# An antibody Fv against a RelE family toxin

A methionine lies at the heart of the largely helical site on this target, the RelE family toxin of a Flavobacteriales toxin-antitoxin system. All structures were predicted, and each mutation's effect was judged from the modelled interface rather than measured.

Target sequence: MWKLEWTPEAEMQYYDILSYWTNHNKSNSYSMKIMNEVEKSEDLLIYNPFIGQEHYLSTPYFKIRSLLVLKNFSIIYRITEKIEILSFWDNRNDPTKLERLTL

Starting Fv: VH: QVQLQQSGPDVVRPGVSVKISCKGSGYTFTNYHIHWVKQSHAKSLEWIGVISPQYLIEKYNQKFKGKAAITVDKSSSTAYLELARLTSEDSAIYYCASSKTAGMMQYWGQGTSVTVSS VL: DIVLTQSPATLSVTPGDSVSLSCRASQTVDNDLHWYQQKSHESPRLLIKYATTRLSGIPSRFSGSGSGTDFTLSINSVETEDFGMYFCQQSDDFPYTFGAGTKLELK

The predicted pose of the binder on its target:
């Protein structure tokens, strides 16, 4: 069983997405669905961290994987001695903003 | 060791409100979701709702809106279920349950019996 | 609301028998289906999460299978401590709902 940790930036992105959808919908229903799917994804990753696709921003020295959450979100992570969640990403955002993960 | 300790049983008259407590220990209270579940028959379980203290997110079963209110006190690691204007249909065992994942209920309190009698 | 139909309502068995308990959902719940055991005068106990994943400390004789609408809890070689109620619960959509339960009892 793998240890899994979120970076502070990833946690902030996650909280911001949950808050946005609660405010936008005037309801917690969709935010709770997002939360459920993220937590389910964490469980899957702990048992098999290689289920995500290798991300195009990977380099030989910094391998990044992506796991889809619902239609519109991705967990962006890497595998070392642990699973490190680098970003909770809205797939409709400008993909060049993810390039900071490899710098 | 994760433990949830609920307040003792209540026998109350119709029309009164009751507040059930659920004190958590052995874990970081704000990292876990808190559910409340009604068991009105030995076999019948009904989900009342959930609160996520860390993200300030709560969701109720529509059936219990206006009847049930879920609150938390982070400083005492205690969740509460308040039931308003009780009728005999509210007589049941009420459980709190805690889980790191909001979709399931891993750790359960011992249950609180509420009996509404005239 | 998503209705979970559990069958049979009662299973009467002898220790050592192997049994299967069914849970059928009124619409797909993917694998967002969880199994609980409740012994007499006790709180429910989570056995299986996400249809197939056994929680730590749950005996290997318990296993879960299925996805979508049809789910099964299997108990290989029932022991006397296994008698009680078994519930399924879905978390695919609100409100979360439970099945009515299957009672596992001594024949």
């Amino acid at each position: 069983m793998w240890k899994l940790e979120w970076t502070p930036e990833a946690e902030m992105q996650y909280y911001d997405i949950l808050s946005y959808w609660t405010n936008h919908n005037k309801s917690n229903s969709y935010s709770m669905k997002i939360m459920n799917e993220v937590e389910k994804s964490e469980d899957l990753l702990i048992y098999n961290p290689f289920i995500g696709q290798e991300h195009y921003l990977s380099t030989p020295y910094f391998k990044i994987r992506s796991l889809l959450v619902l239609k519109n979100f991705s967990i962006i992570y890497r595998i070392t001695e642990k699973i490190e969640i680098l970003s909770f990403w809205d797939n409709r955002n400008d993909p060049t903003k993810l390039e900071r993960l490899t710098l | 060791q994760v433990q949830l300790q609920q307040s003792g049983p209540d026998v109350v008259r119709p029309g009164v409100s009751v507040k059930i407590s659920c004190k958590g220990s052995g874990y970081t209270f704000t990292n876990y979701h808190i559910h409340w579940v009604k068991q009105s028959h030995a076999k019948s379980l009904e989900w009342i709702g959930v609160i996520s203290p860390q993200y300030l997110i709560e969701k109720y079963n529509q059936k219990f809106k206006g009847k049930a209110a879920i609150t938390v006190d982070k400083s005492s690691s205690t969740a509460y279920l308040e039931l308003a204007r009780l009728t005999s249909e509210d007589s049941a065992i009420y459980y709190c349950a805690s889980s790191k994942t909001a979709g399931m209920m891993q750790y359960w309190g011992q249950g609180t019996s509420v009996t509404v009698s005239s | 609301d998503i209705v979970l139909t559990q069958s049979p309502a009662t299973l009467s068995v002898t220790p050592g028998d192997s049994v299967s308990l069914s849970c059928r959902a009124s619409q797909t719940v993917d694998n967002d289906l969880h199994w609980y055991q409740q012994k007499s005068h006790e709180s429910p106990r989570l056995l299986i999460k996400y249809a197939t994943t056994r929680l730590s400390g749950i005996p290997s004789r318990f296993s879960g299978s299925g996805s979508g609408t049809d789910f099964t809890l299997s108990i290989n070689s029932v022991e006397t401590e296994d008698f009680g109620m078994y519930f399924c619960q879905q978390s695919d959509d609100f409100p979360y709902t439970f099945g009515a339960g299957t009672k596992l009892e001594l024949k």

Numbering is sequential along each chain. Binder residues carry VH or VL, and residues without a prefix belong to the target.

In the starting model, the central Met35 formed a hydrophobic patch with Tyr14, Tyr15, Leu18 and Met32, largely covered by CDR-H2. CDR-H3 reached Glu39, while VL faced the polar stretch of Asn36, Glu37, Lys40 and Asp43. Each design was built on the best design so far and compared with it.

## Along the Met35 helix

With VH G103W and VL Y50S/D93G, computed binding fell sharply. VL Tyr50 had rested against Lys40, VH Gly103 had grazed Asn36, and VL Asp93 had no steady partner. The mutant could not be placed with confidence, so crowding by tryptophan and loss of the tyrosine ring remained only possible causes.

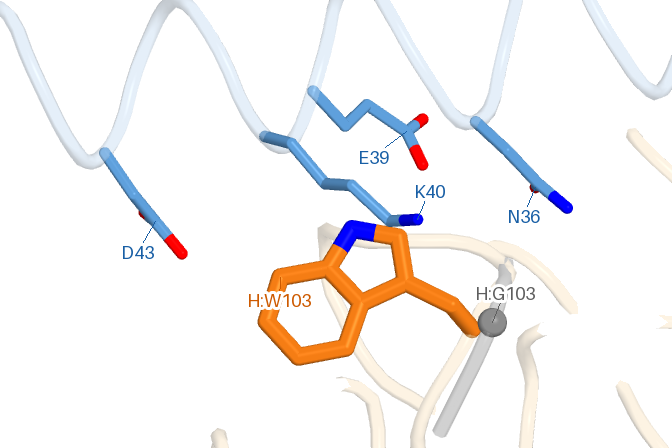
VH G103W near Asn36, Glu39, Lys40 and Asp43, with the old side chain gray, the new one orange and target residues blue. These views use one predicted model apiece and draw its polar contacts as dashes; the text goes by what most predictions agree on, which may be fewer bonds.

VH V50S/Y55D made the modelled interaction much weaker, leaving no reliable pose. VH Val50 had only brushed Met32, but VH Tyr55 had lain against Tyr14, Tyr15, Leu18 and Met35. A short, charged aspartate probably suited that greasy surface poorly, although it was not tested alone.

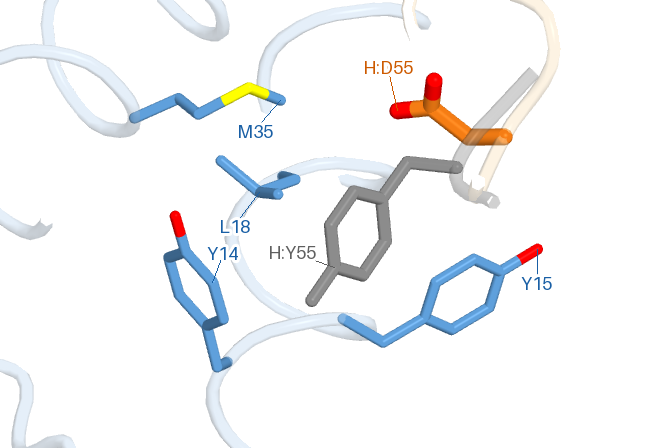
VH Y55D, laid onto the earlier pose, with Tyr14, Tyr15, Leu18 and Met35.

For VH I57L/A102G, computed binding went up, and both mutations were carried forward. VH Leu57 kept the isoleucine's packing on Asn28 and Met32 but gave up Leu18. VH Gly102 hydrogen-bonded to Glu39 through its backbone, as the alanine had. These contacts did not explain the gain.

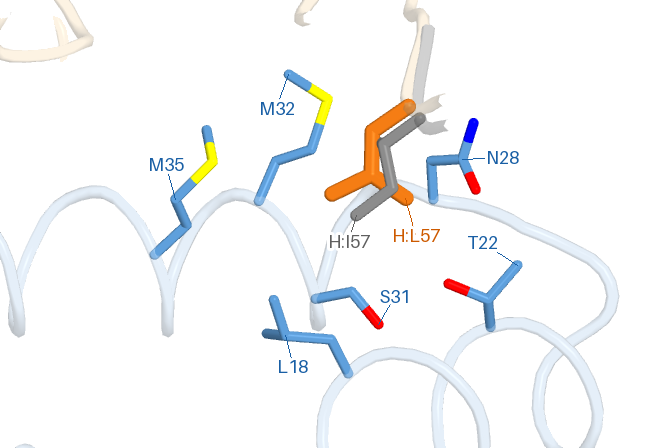
VH I57L beside Leu18, Asn28, Met32 and Met35.

VH H33F/E58L sent computed binding far down, and the complex became uncertain. VH His33 had packed on Met35 and Glu39 and hydrogen-bonded to Glu39, a bond that a phenyl ring cannot make. VH Glu58 had bound Asn28 through its backbone, which leucine could in principle also do, making the histidine the likelier loss.

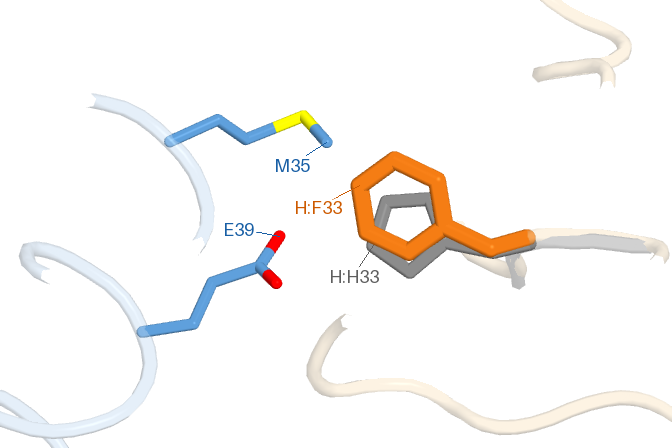
VH H33F, superimposed on the earlier pose, near Met35 and Glu39.

The modelled interaction also became far weaker with VL S91L/Y96L. VL Tyr96 had hydrogen-bonded to Asn36 in the starting model, and VL Ser91 had just reached the same residue. Two leucines removed the hydroxyls beside this polar amide, a plausible cost, though no dependable pose emerged to confirm it.

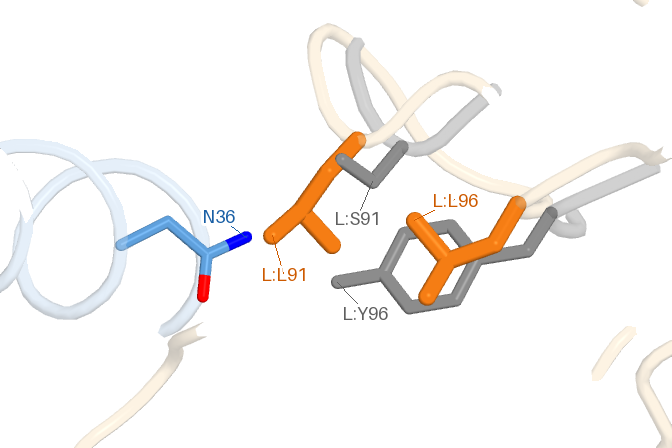
VL S91L/Y96L next to Asn36.

## The charged rim and nearby packing

Combining VH V50M with VL Y50W lowered computed binding. The methionine still packed on Met32 and the tryptophan on Lys40, while VH Ser52 lost contact with Met35. The larger side chains found no new partners and may have nudged the interface out of place.

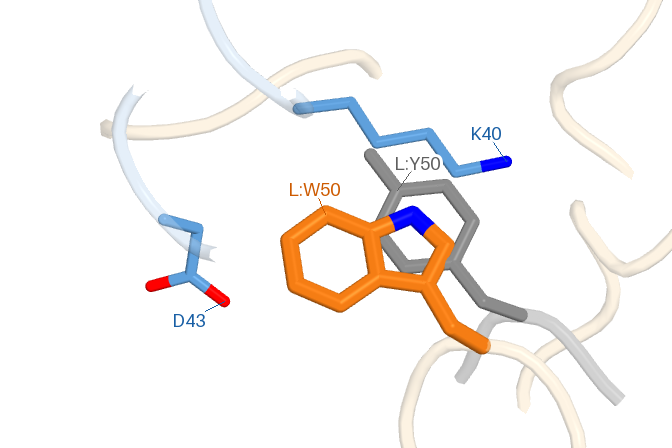
VL Y50W beside Lys40 and Asp43.

VH S52R/G102A with VL D93Y produced a steep drop in computed binding, and no trustworthy pose. VH Ser52 had sat against Met35, where a long, charged arginine might not fit. VL Asp93 had by now formed a salt bridge with Lys33, which tyrosine could not replace. Alanine at VH 102 had bonded to Glu39 in the starting design, so it was the least likely cause.

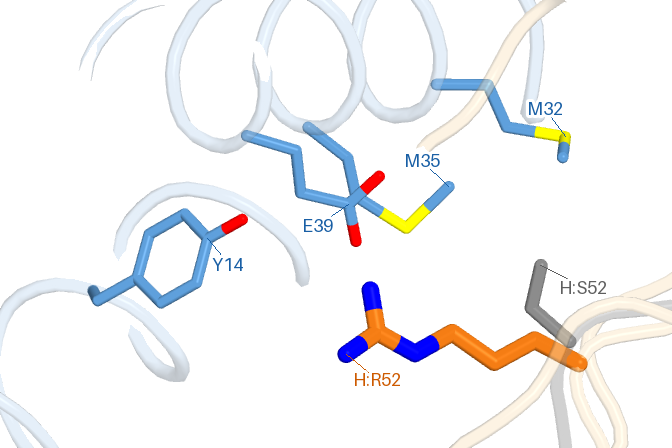
VH S52R, placed on the earlier pose, among Tyr14, Met32, Met35 and Glu39.

The modelled interaction got stronger with VH Q54K and VL D32N, and this became the best design so far. VH Gln54 had lacked a stable contact, whereas the lysine formed a salt bridge with Glu11. VL Asp32 had paired with Lys40 but sat close to the like-charged Glu37. Asparagine kept a hydrogen bond to Lys40 without that repulsion. Either change, or both, could have helped.

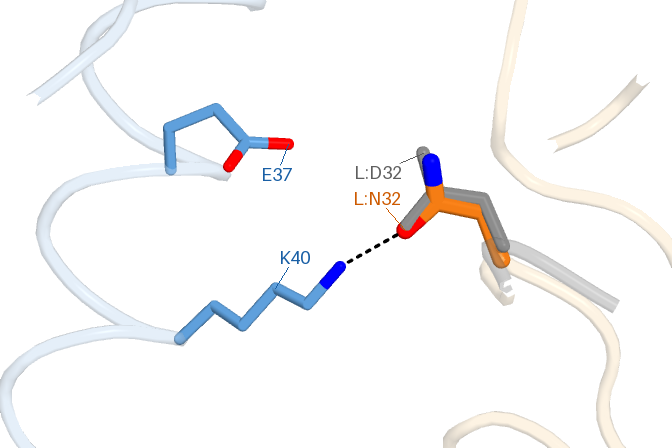
VL D32N with Glu37 and Lys40.

## The hydrophobic patch and its VL neighbours

Computed binding went down for VH Y55F with VL N31D/Y50V. VH Phe55 covered the same patch as the tyrosine, VL Val50 still lay on Lys40, and VL Asp31 turned a hydrogen bond with Lys40 into a salt bridge. VH Thr101 gained Lys40 and Asp43, while VH Ser52 lost Met35. The contacts offered no clear reason for the decline.

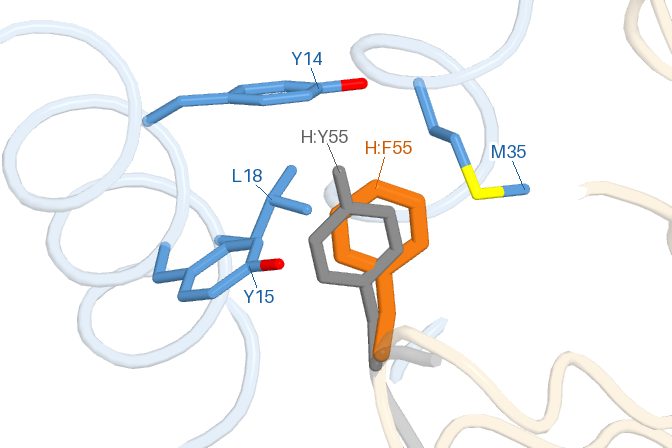
VH Y55F against Tyr14, Tyr15, Leu18 and Met35.

VH Y55F/G103F likewise weakened the modelled interaction. VH Phe55 again retained the tyrosine's partners, and VH Phe103 packed on Met32, Met35 and Asn36, where glycine had hardly reached Asn36. Covering more surface was not enough in this background.

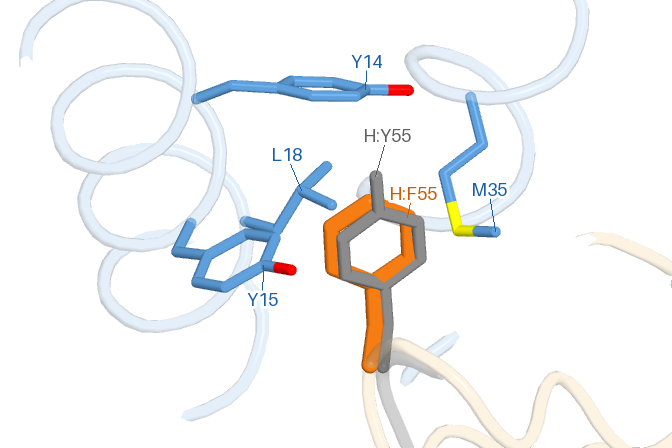
VH Y55F and the surrounding Tyr14, Tyr15, Leu18 and Met35.

VH Y55F/G103F with VL F94T raised computed binding, and all three mutations were kept. Only the threonine distinguished this design from the previous one, so it accounted for the reversal in this background. VL Phe94 had packed on Ser29 and Met32, whereas threonine hydrogen-bonded to Ser29 and still touched Met32. Its smaller size may have let the Fv settle around VH Phe103, which again lay on Met32, Met35 and Asn36.

The surrounding contacts shifted too. VH Lys59 gained Met32, VL Asn32 bonded to Asn36, and the VL Asp92 backbone bonded to Lys33. VH His33 and VH Ser52 left Met35, VH Thr101 left Glu39, and VH Phe55 no longer touched Tyr15.

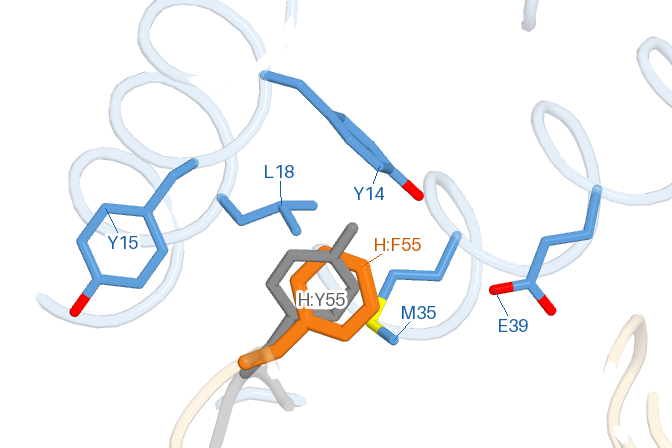
VH Y55F near Tyr14, Tyr15, Leu18, Met35 and Glu39.

VH E58I with VL Y50V strengthened the modelled interaction, and the pair was carried forward. VH Ile58 kept the backbone bond to Asn28, and VL Val50 took over the tyrosine's packing on Lys40. VH Thr101 reached Asp43, and the VH Phe103 backbone bonded to Asn36. The smaller valine may have let CDR-H3 approach, since VH Thr101 had also reached Asp43 in the earlier design with this valine. That design had fared worse, however, so valine was no guarantee of a gain.

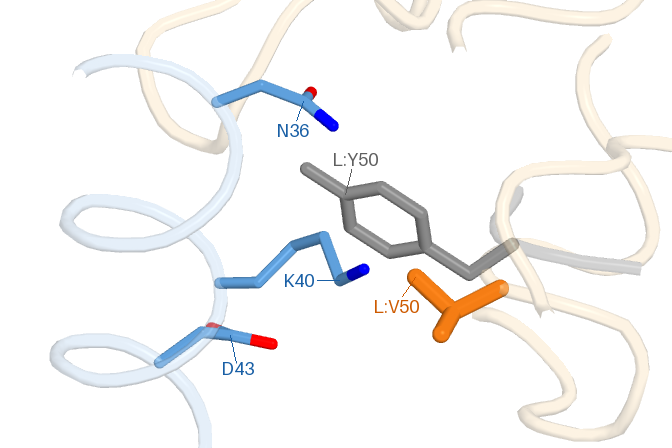
VL Y50V beside Asn36, Lys40 and Asp43.

## CDR-H2, CDR-H3 and CDR-L3

After VH S52N/G102S, computed binding dropped heavily and no pose was convincing. VH Ser52 had been in marginal contact with Met35, and the VH Gly102 backbone had bonded to Glu39. Both replacements added bulk, perhaps more than this part of the interface could hold.

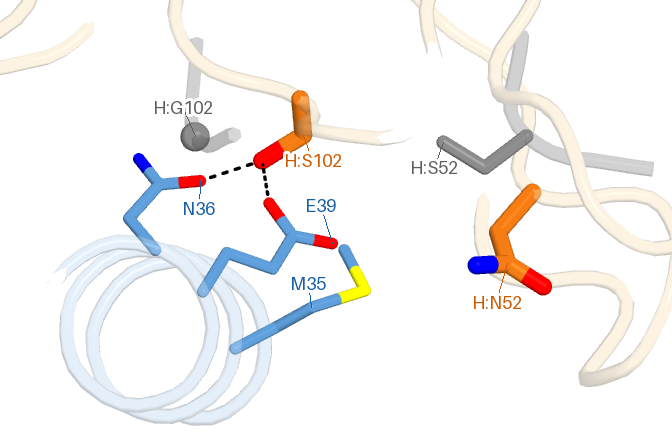
VH S52N/G102S near Met35, Asn36 and Glu39.

VH K54R/F103N left the modelled interaction much weaker. Arginine preserved the Glu11 salt bridge but lost the lysine's packing on Tyr15. VH Asn103 touched only Asn36, giving up both methionines and the backbone bond, and VL Asn32 also lost its bond to Asn36. VH His33 regained Met35 and VH Thr101 regained Glu39, without compensating. Removing the ring from the methionines was probably the larger cost, though it was not isolated.

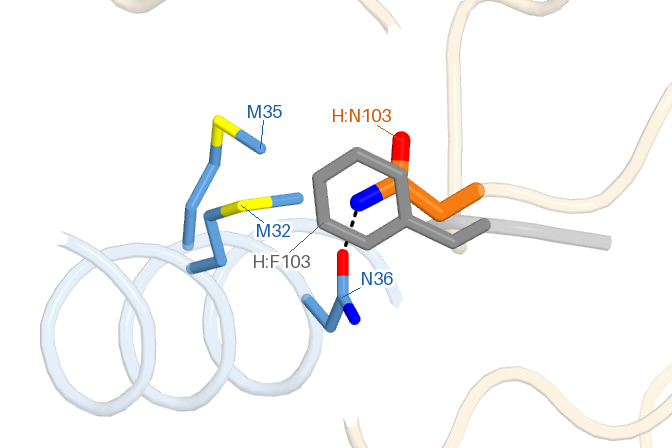
VH F103N with Met32, Met35 and Asn36.

A large fall in computed binding followed VH K59Y with VL S91G/Y96N. VH Lys59 had bonded to Ser29 and packed on Met32, VL Tyr96 now also lay on Met32, and VL Ser91 had skimmed Asn36. The mutations probably disturbed the cover around Met32, but the pose was too uncertain to show this.

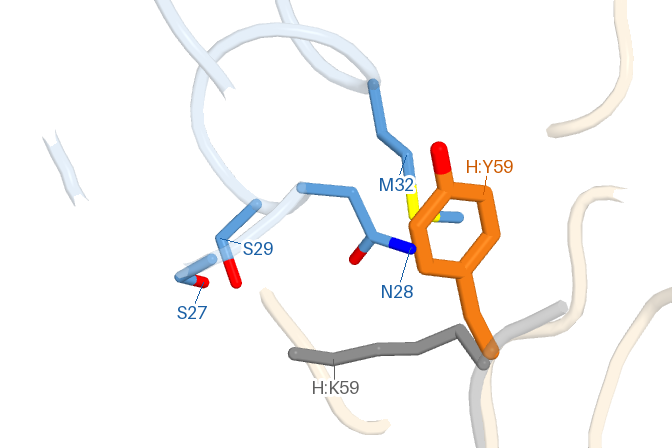
VH K59Y, overlaid on the earlier pose, beside Ser27, Asn28, Ser29 and Met32.

With VH F55R/G102Y, the modelled interaction got far weaker, again without a credible pose. Arginine put a charge where the phenyl ring had covered Tyr14, Tyr15, Leu18 and Met35. Tyrosine added a bulky ring where the glycine backbone had met Glu39. Either could have been enough.

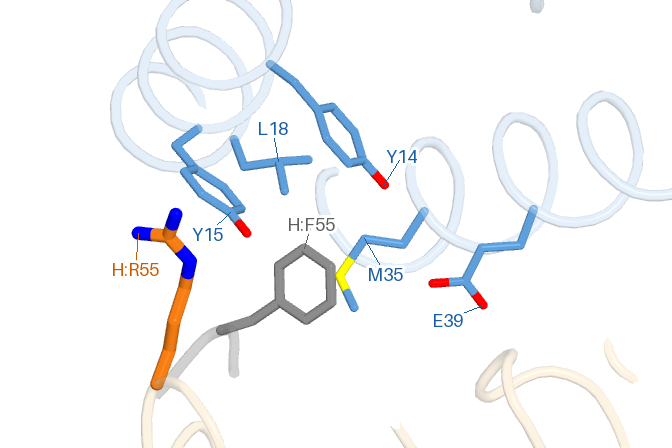
VH F55R, set on the earlier pose, with Tyr14, Tyr15, Leu18, Met35 and Glu39.

## What the target wants from a binder

The best design overall carried VH Q54K/Y55F/I57L/E58I/A102G/G103F and VL D32N/Y50V/F94T. Its computed binding was far above that of the starting Fv, and its interface was predicted with confidence.

Its sequence: VH: QVQLQQSGPDVVRPGVSVKISCKGSGYTFTNYHIHWVKQSHAKSLEWIGVISPKFLLIKYNQKFKGKAAITVDKSSSTAYLELARLTSEDSAIYYCASSKTGFMMQYWGQGTSVTVSS VL: DIVLTQSPATLSVTPGDSVSLSCRASQTVDNNLHWYQQKSHESPRLLIKVATTRLSGIPSRFSGSGSGTDFTLSINSVETEDFGMYFCQQSDDTPYTFGAGTKLELK

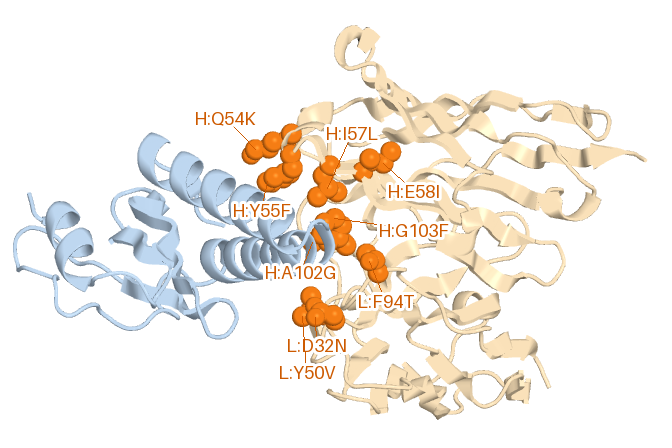
The whole final complex, with the target pale blue, the binder pale orange and side chains that differ from the start as orange spheres.

The predictions favored hydrophobic cover over the patch around Met32 and Met35. This came from an aromatic ring at VH 55, leucine at VH 57, tyrosine at VL 96, and phenylalanine at VH 103 when accompanied by the small, polar VL Thr94.

Around that core, they favored matched polar partners: VH Lys54 for Glu11, VH Lys59 for Ser29, VH His33 for Glu39, and VL Lys49 for Asp43. Neutral asparagines at VL 31 and VL 32 served Lys40, the latter also bonding to Asn36 and Glu37, while VL Asp92 and VL Asp93 met Lys33. VH 58 and VH 102 bonded through their backbones, with glycine at VH 102 in the best design.

The predictions argued against a charge at VH 55, more bulk at VH 52 or VH 102, and replacing VH His33 or VL Tyr96. Each of these was tried only alongside other mutations, so they are cautions rather than isolated effects.